A nanobody against a helical sigma factor domain

How can a binder grip a helical surface where greasy side chains lie among charged ones? It must bury the former without stranding the latter away from water or a partner. Our target is the RNA polymerase sigma factor 70 region 4 type 2 domain-containing protein from Sphingobacterium, or possibly one domain of it. Structures and outcomes here come from computation, with no assay behind them.

Target sequence: MKDDLKYVEILCLGHEAGLQYFIAQFGEPLHFFAYKITKNREVSEEIVSESFCKLWQRKEKMETYEMVRSFLFSVTRNACYDHMGSAYQKKISLSHNDWTSIEGKEGDMLGQIIYIELIKQIIQELEKLPKKQAEIFRLSYIEGLDTEEICRVLNTTANNVYFAKSKVLNVLRQNLSKKDMGLYLTLIAWMLPLD

Starting nanobody: EVQLVESGGGLVEAGGSLRLSCVASGLTISDYNMAWFRQVPGQEREFVSHIRGIGDITYYADSVKGRFTISRDNAKNAMYLQMNELKPDDTAVYYCAASKGFGSFRGMAMAYQFWGQGTQVTVSS

Here is the predicted structure of the unmutated complex.
């Protein structure tokens, strides 16, 4: 987008507003991605925060939105795999993941970049929903709380949690499916292996 | 037009307690990551505590864990920091901060868009 190019320039010039823009765009999608790998909320939050620190350290080298996105995804993914240990790292190293290349390994890297952009769109759609329903979805799928934890935190029942999740899914399918229904449905179904 | 206003600072003896308040206008605190930072002159701002989401999910810096408690009252659009067992090392200007998005952003004051003007906490030995 036009704002995206503007904020890359702002970031590159060393203005904090540039970093803040990209945190608002990618913070939650990157946390969702990190959580699916680490299964640990606190570790995932530290990894995502450190990824933005690394972006800030490299800000002068960022020429495009796609470079920023690819950099953030790559450093986040690599930190997650480092946390998970050598066995998981060996499985990943067969794909030769190297963040120093702007384009990276095209098939796997581009698919992951498109996945993060889709999660960003899903989160933007959640902002249009009733806050409690959106928060149940966020707590479950982005922050990784199980149903018992959600019930305790929100002072609600398991039936209300299940109902809200189903209702949110239906709204997301209706609002997102019209552009690429097959891809969105596949990613939503993959995103929702439930309790 | 967003304003965060801290209050409750002051002078207290070591071992004492203070409660800081941050009242927000121009934003709804339940939609934001809300945090307390503190700063000693000549040093970088230090993360103290963070609260987010409807569920009031909290994090604390190791240096204050067990002594400080962050909370908020969404109806009053206010955030609080209860500080117990205060030590001279807790002496600092305490800032309320707000950021959109997810995560604690420990060590990243730059991630926060909105800041209060700060309230001084001084712990005498």
């Amino acid at each position: 987008m036009k704002d995206d190019l503007k904020y890359v320039e702002i970031l590159c010039l060393g203005h904090e507003a540039g970093l803040q823009y990209f945190i608002a765009q990618f913070g939650e999608p990157l946390h969702f991605f990190a959580y699916k790998i680490t299964k640990n909320r606190e570790v995932s939050e530290e990894i995502v925060s450190e990824s933005f620190c690394k972006l800030w350290q490299r800000k002068e080298k960022m020429e495009t939105y796609e470079m920023v996105r690819s950099f953030l995804f790559s450093v986040t993914r690599n930190a997650c795999y480092d946390h998970m240990g050598s066995a998981y790292q060996k499985k990943i190293s067969l794909s030769h993941n190297d963040w120093t290349s702007i384009e990276g390994k095209e098939g796997d890297m581009l698919g992951q970049i498109i996945y993060i952009e889709l999660i960003k769109q899903i989160i933007q759609e959640l902002e249009k929903l009733p806050k409690k329903q959106a928060e149940i979805f966020r707590l479950s799928y982005i922050e990784g709380l199980d149903t018992e934890e959600i019930c305790r935190v929100l002072n609600t029942t398991a039936n209300n949690v299940y109902f809200a999740k189903s209702k949110v899914l239906n709204v997301l399918r209706q609002n997102l499916s019209k552009k690429d229904m097959g891809l969105y449905l596949t990613l939503i179904a993959w995103m929702l292996p439930l309790d | 037009e967003v304003q965060l206003v801290e209050s409750g600072g002051g002078l207290v003896e070591a071992g004492g307690s203070l409660r800081l308040s941050c009242v927000a206008s121009g934003l709804t605190i339940s939609d934001y990551n809300m945090a307390w930072f503190r700063q000693v002159p000549g040093q970088e701002r230090e993360f103290v505590s963070h609260i987010r989401g409807i569920g009031d999910i909290t994090y604390y810096a190791d240096s204050v864990k067990g002594r400080f408690t962050i909370s908020r009252d969404n109806a009053k659009n206010a955030m609080y920091l209860q500080m117990n067992e205060l030590k001279p090392d807790d002496t600092a200007v305490y800032y309320c901060a707000a950021s959109k998005g997810f995560g604690s952003f420990r060590g990243m004051a730059m991630a926060y868009q909105f800041w209060g003007q700060g309230t001084q906490v001084t712990v005498s030995s």

Numbering runs sequentially along each chain, without an antibody scheme. Every mutation is in the binder, and each trial is compared with the incumbent, the best design so far.

1. Q: Is the effect of R52N with I57L on affinity positive, negative or null?

A: Negative, by prediction. In CDR2, Arg52 forms salt bridges with target Glu45 and Glu143, while Ile57 only grazes target Leu139 and Glu143. The variant cannot be placed reliably, so its contacts are unknown. Losing the charge is a plausible cause, though the mutations are not separated. The starting design stays.

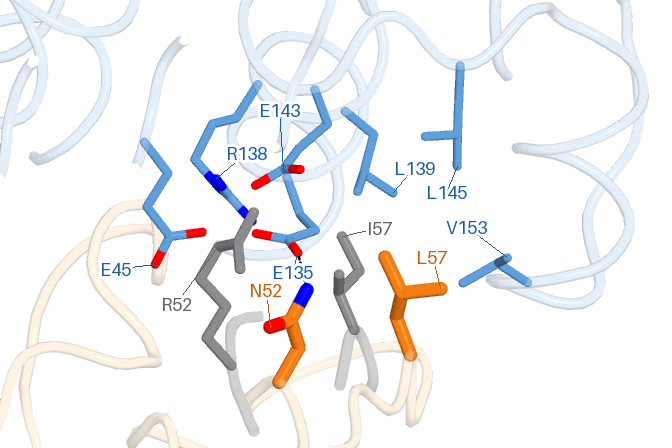
R52N and I57L near target Glu45, Leu139 and Glu143, with old side chains gray, new ones orange and target residues blue. Here and below, any dashes link polar atoms that lie close in one sampled model; only those that persist from model to model count as bonds in the text.

2. Q: Do Y112F and Q113R make a better binder than the incumbent?

A: No, they are predicted to be on par. CDR3 position 112 keeps its backbone hydrogen bond to target Gln20, which needs no tyrosine hydroxyl, and Arg113 rests against Gln20 as glutamine does. Binder Asp31 loses its salt bridge to target Lys131 without an evident net cost. Neither mutation is kept.

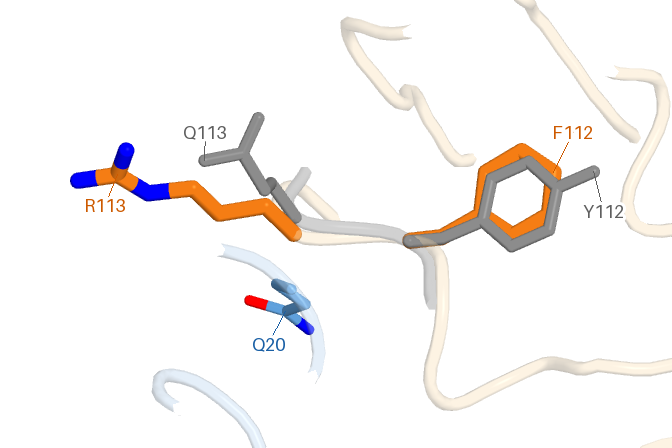
Y112F and Q113R beside target Gln20.

3. Q: How does F105L compare with the incumbent?

A: It probably outperforms it. Phe105, in CDR3, sits against target Ile23, Ser49 and Phe52; leucine keeps all three and adds Val48. Nearby contacts rearrange, with binder Ser104 reaching target His31 and binder Met108 trading target Cys53 for Ile23. A smaller, branched side chain seems to fit this greasy patch better than a flat ring. F105L is carried forward.

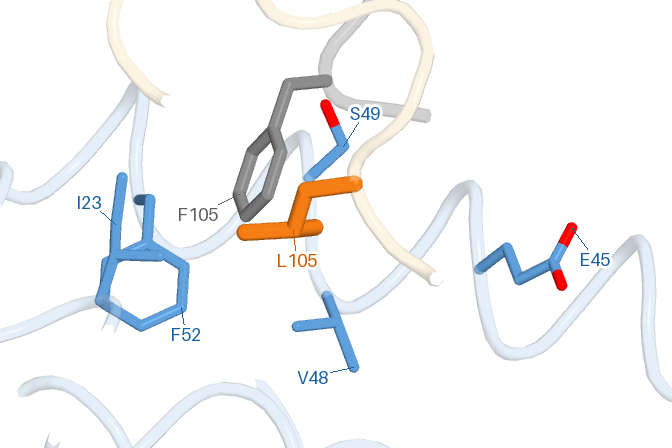
F105L among target Ile23, Val48, Ser49 and Phe52.

4. Q: Is L105H likely to make the binder stickier?

A: No, likely less sticky. Histidine makes no lasting contact where leucine touches four target residues, and binder Ser104 lets go of target His31. A polar ring is presumably a poor partner for this largely nonpolar patch. Leu105 stays.

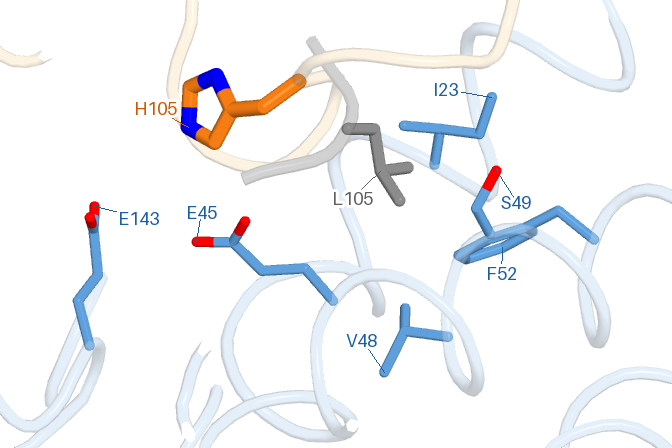
L105H near target Ile23, Val48, Ser49 and Phe52.

5. Q: Does the variant with G53W and S104F bind less or more avidly?

A: More avidly, in the prediction. Gly53 in CDR2 has no stable contact, whereas tryptophan lies against target Lys131 and Glu135. Ser104 touches only target His31; phenylalanine adds Gly27, Glu28, Glu45 and Glu143. Charged side chains have hydrocarbon stems, which these rings may be covering. Both mutations are kept, and their shares of the gain are unknown.

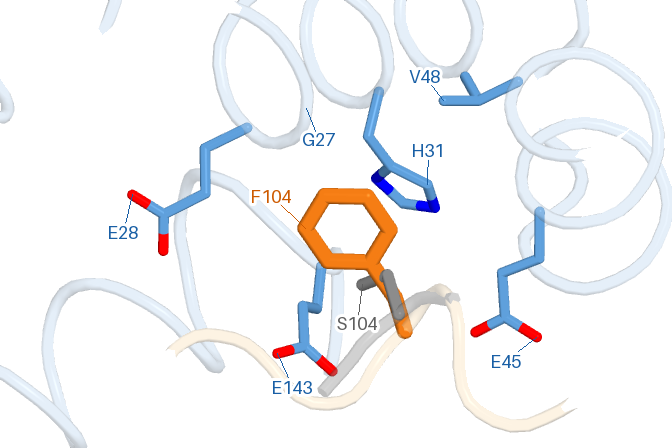
S104F among target Gly27, Glu28, His31, Glu45 and Glu143.

6. Q: With R52Y, would the complex be more or less stable?

A: Less stable, as modelled. Arg52 now bridges target Glu135 and Glu143. Tyrosine instead packs against and hydrogen-bonds to target Arg138, and the binder shifts. These neutral contacts apparently cannot replace a positive charge between two carboxylates, a reading that also fits trial 1. Arg52 stays.

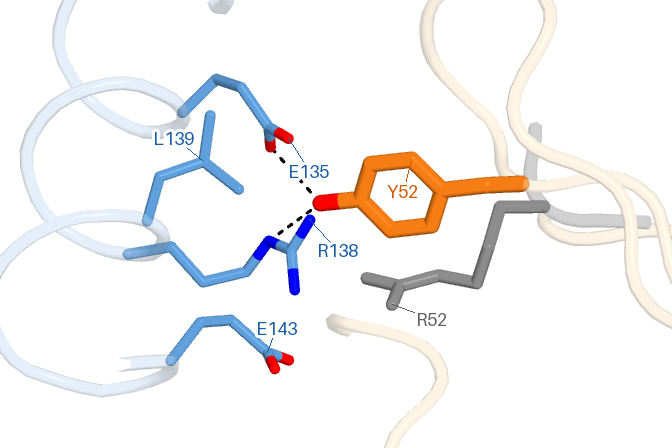
R52Y near target Glu135, Arg138 and Glu143.

7. Q: What effect do D31W and M110R have on affinity?

A: A strongly negative one is predicted. Asp31, in CDR1, pairs with target Lys131. Met110, in CDR3, nestles against target Glu16, Leu19 and Trp56, with a backbone hydrogen bond to Gln20. No dependable pose emerges for the variant. Removing a salt bridge and pushing a charge toward leucine and tryptophan could each be costly. Both mutations are dropped.

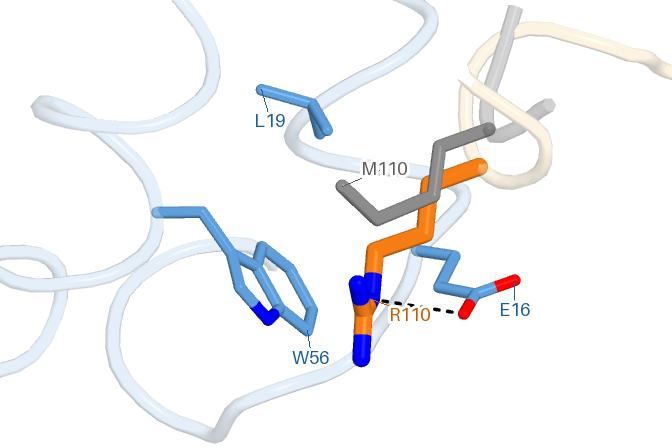
M110R near target Glu16, Leu19 and Trp56.

8. Q: Is the version with R106V and Y112L a better binder?

A: No, it is predicted to be far poorer. In the incumbent's CDR3, Arg106 pairs with target Glu45 and the Tyr112 backbone bonds to target Gln20. Valine cannot form that salt bridge, and leucine removes a ring, but the variant's placement is too uncertain to show what matters. The incumbent stands.

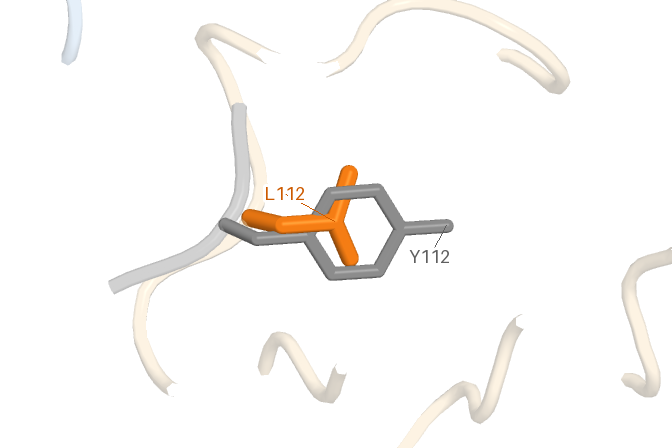
Y112L, with no target residue near enough to draw.

9. Q: How do G55N and L105F measure up against the incumbent?

A: They probably underperform it by a wide margin. Position 55 in CDR2 skims the target as either residue. Phenylalanine at 105 keeps target Val48, Ser49 and Phe52 but loses Ile23; the binder shifts, and its Phe102 and Phe104 leave target Ala24 and Gly27, respectively. This agrees with trial 3, although replacing a flexible glycine may also hurt. Neither is kept.

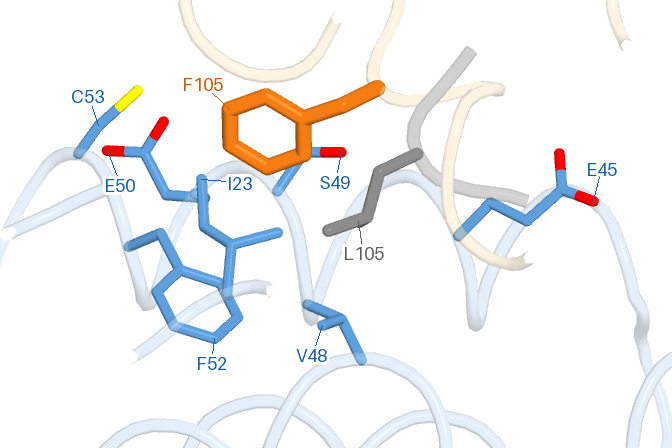
L105F near target Ile23, Val48, Ser49 and Phe52.

10. Q: Are F102G and F104Y likely to make the binder stickier?

A: No, likely much less sticky. Phe102 in CDR3 covers target Ile23, Ala24, Gly27 and Glu28, and glycine holds none of them. Tyr104 keeps most of phenylalanine's contacts and hydrogen-bonds to the target's Glu28 backbone, while binder Tyr112 loses its bond to target Gln20. Uncovering the helix may be the cost, but the added hydroxyl cannot be cleared. Both are discarded.

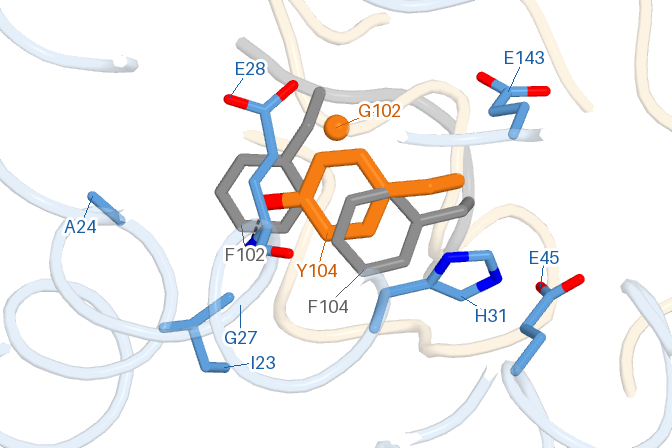
F102G and F104Y beside target Ile23, Ala24, Gly27, Glu28 and His31.

11. Q: Does the variant with R106N and Y112W bind less or more avidly?

A: Less avidly, by computation. Short, neutral Asn106 only brushes target Glu45 and Ser49, where arginine makes a salt bridge to Glu45. Trp112 preserves the backbone bond to target Gln20. The missing charge is the likelier explanation, as it may be in trial 8, though neither trial isolates it. The incumbent remains.

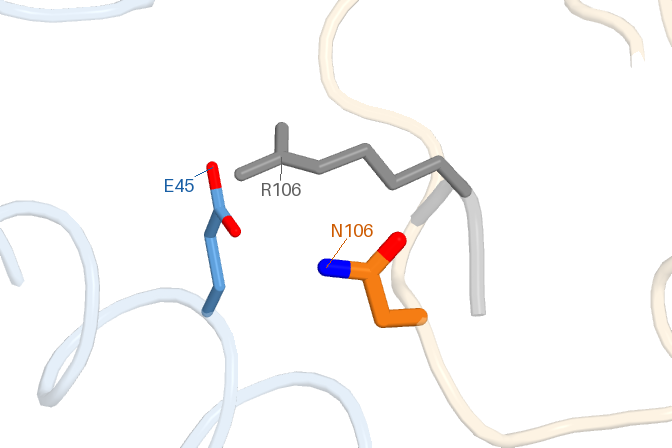
R106N beside target Glu45.

12. Q: With D56N and G101Y, would the complex be more or less stable?

A: More stable, as modelled. Neither original residue holds a steady contact. Asn56 in CDR2 makes a backbone-to-backbone hydrogen bond with target Val153, so any help from its side chain is probably indirect. Tyr101 in CDR3 covers target Gln20, Ile23 and Ala24, though binder Leu105 loses target Phe52. Either new contact could help, and both mutations go forward.

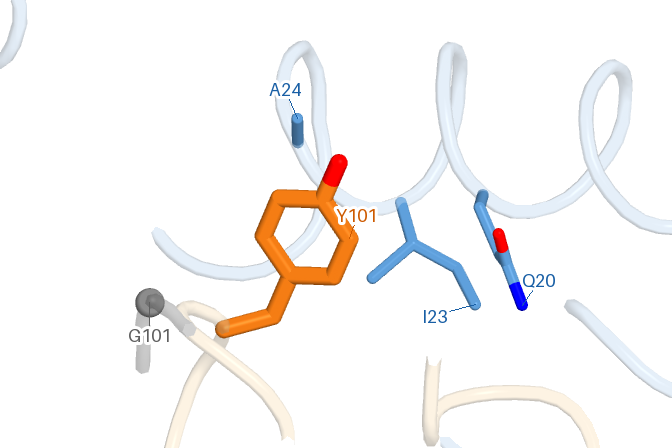
G101Y against target Gln20, Ile23 and Ala24.

13. Q: Is the effect of I54F with N56S on affinity positive, negative or null?

A: Negative, by prediction. Phe54 in CDR2 touches target Lys132, Glu135 and Leu154, just as isoleucine does. Ser56 loses the backbone bond and merely grazes target Val153. Asparagine may favor the loop shape needed for that bond, although the bulkier ring could also be responsible. Ile54 and Asn56 stay.

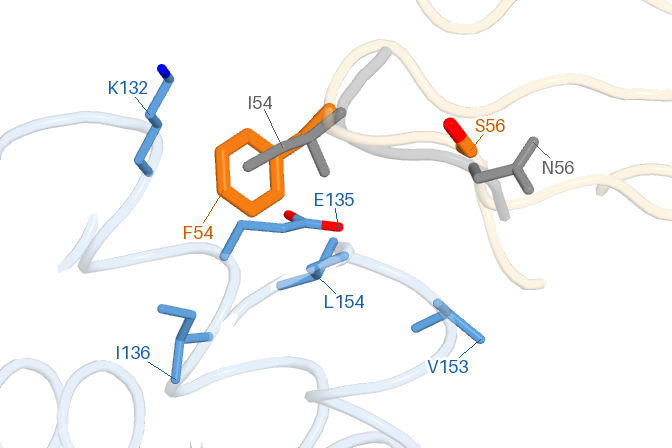
I54F and N56S near target Lys132, Glu135, Val153 and Leu154.

14. Q: Do D31Y and L105K make a better binder?

A: No, a far poorer one is predicted. Tyr31 replaces the salt bridge to target Lys131 with a hydrogen bond and packing. Lys105 abandons target Ile23, Val48 and Ser49 and only skirts Glu42 and Glu45. The binder shifts, loosening several CDR2 contacts. As with histidine, the patch seems to reject a polar occupant, though D31Y may contribute. Neither is kept.

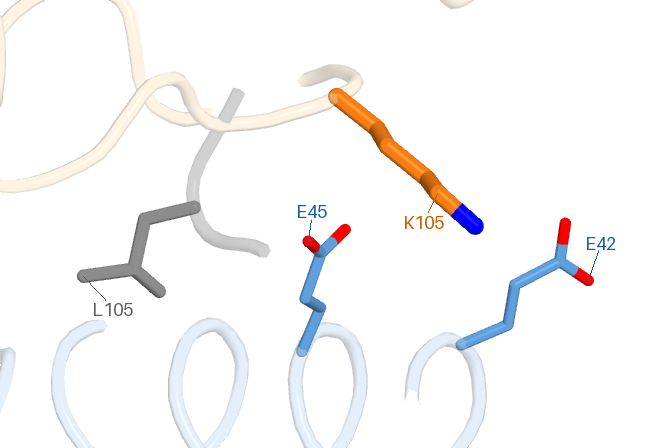
L105K near target Glu42 and Glu45, with the old binder laid onto the new pose.

15. Q: How do F102A and R106K compare with the incumbent?

A: They probably outperform it. Lys106 retains arginine's salt bridge to target Glu45. Ala102 makes no lasting contact, but Phe102 by now touches only target Glu28. Unlike in trial 10, binder Tyr101 covers target Ile23 and Ala24, perhaps making the ring dispensable. The contacts do not explain the gain itself. Both mutations are kept.

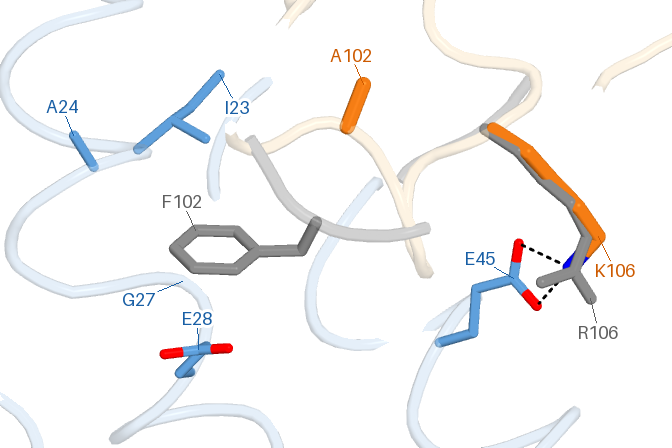
F102A and R106K near target Ile23, Ala24, Glu28 and Glu45.

The best design overall carries G53W, D56N, G101Y, F102A, S104F, F105L and R106K. It is predicted to bind far better than the start, with a confidently modelled interface.

Final nanobody: EVQLVESGGGLVEAGGSLRLSCVASGLTISDYNMAWFRQVPGQEREFVSHIRWIGNITYYADSVKGRFTISRDNAKNAMYLQMNELKPDDTAVYYCAASKYAGFLKGMAMAYQFWGQGTQVTVSS

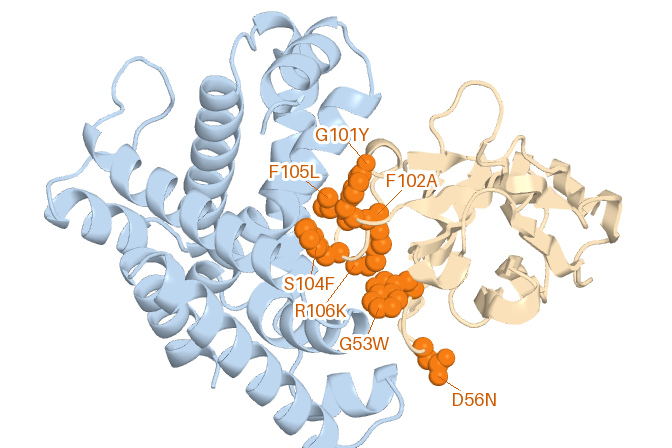
The final complex, with the target pale blue, the binder pale orange and side chains that differ from the start as orange spheres.

What does this target want? In CDR3, the predictions favor leucine at 105 against target Ile23 and Val48, flanked by aromatic rings at 101 and 104, with methionines at 108 and 110 covering neighboring greasy surface. In CDR2, they favor Trp53 and Ile54 against target Glu135 and its neighbors, and Asn56 with its backbone bond to target Val153. The preferred designs keep complementary charges: binder Arg52 for target Glu143, lysine or arginine at 106 for target Glu45, and binder Asp31 for target Lys131. Position 112 bonds to target Gln20 through its backbone, whichever of the tested aromatic residues it carries.

The predictions disfavor polar, charged or aromatic side chains at 105 and a neutral one at 52. Less certainly, since the mutations come in pairs, they argue against neutralizing 106, placing a charge at 110, or stripping 102 before another ring covers the helix.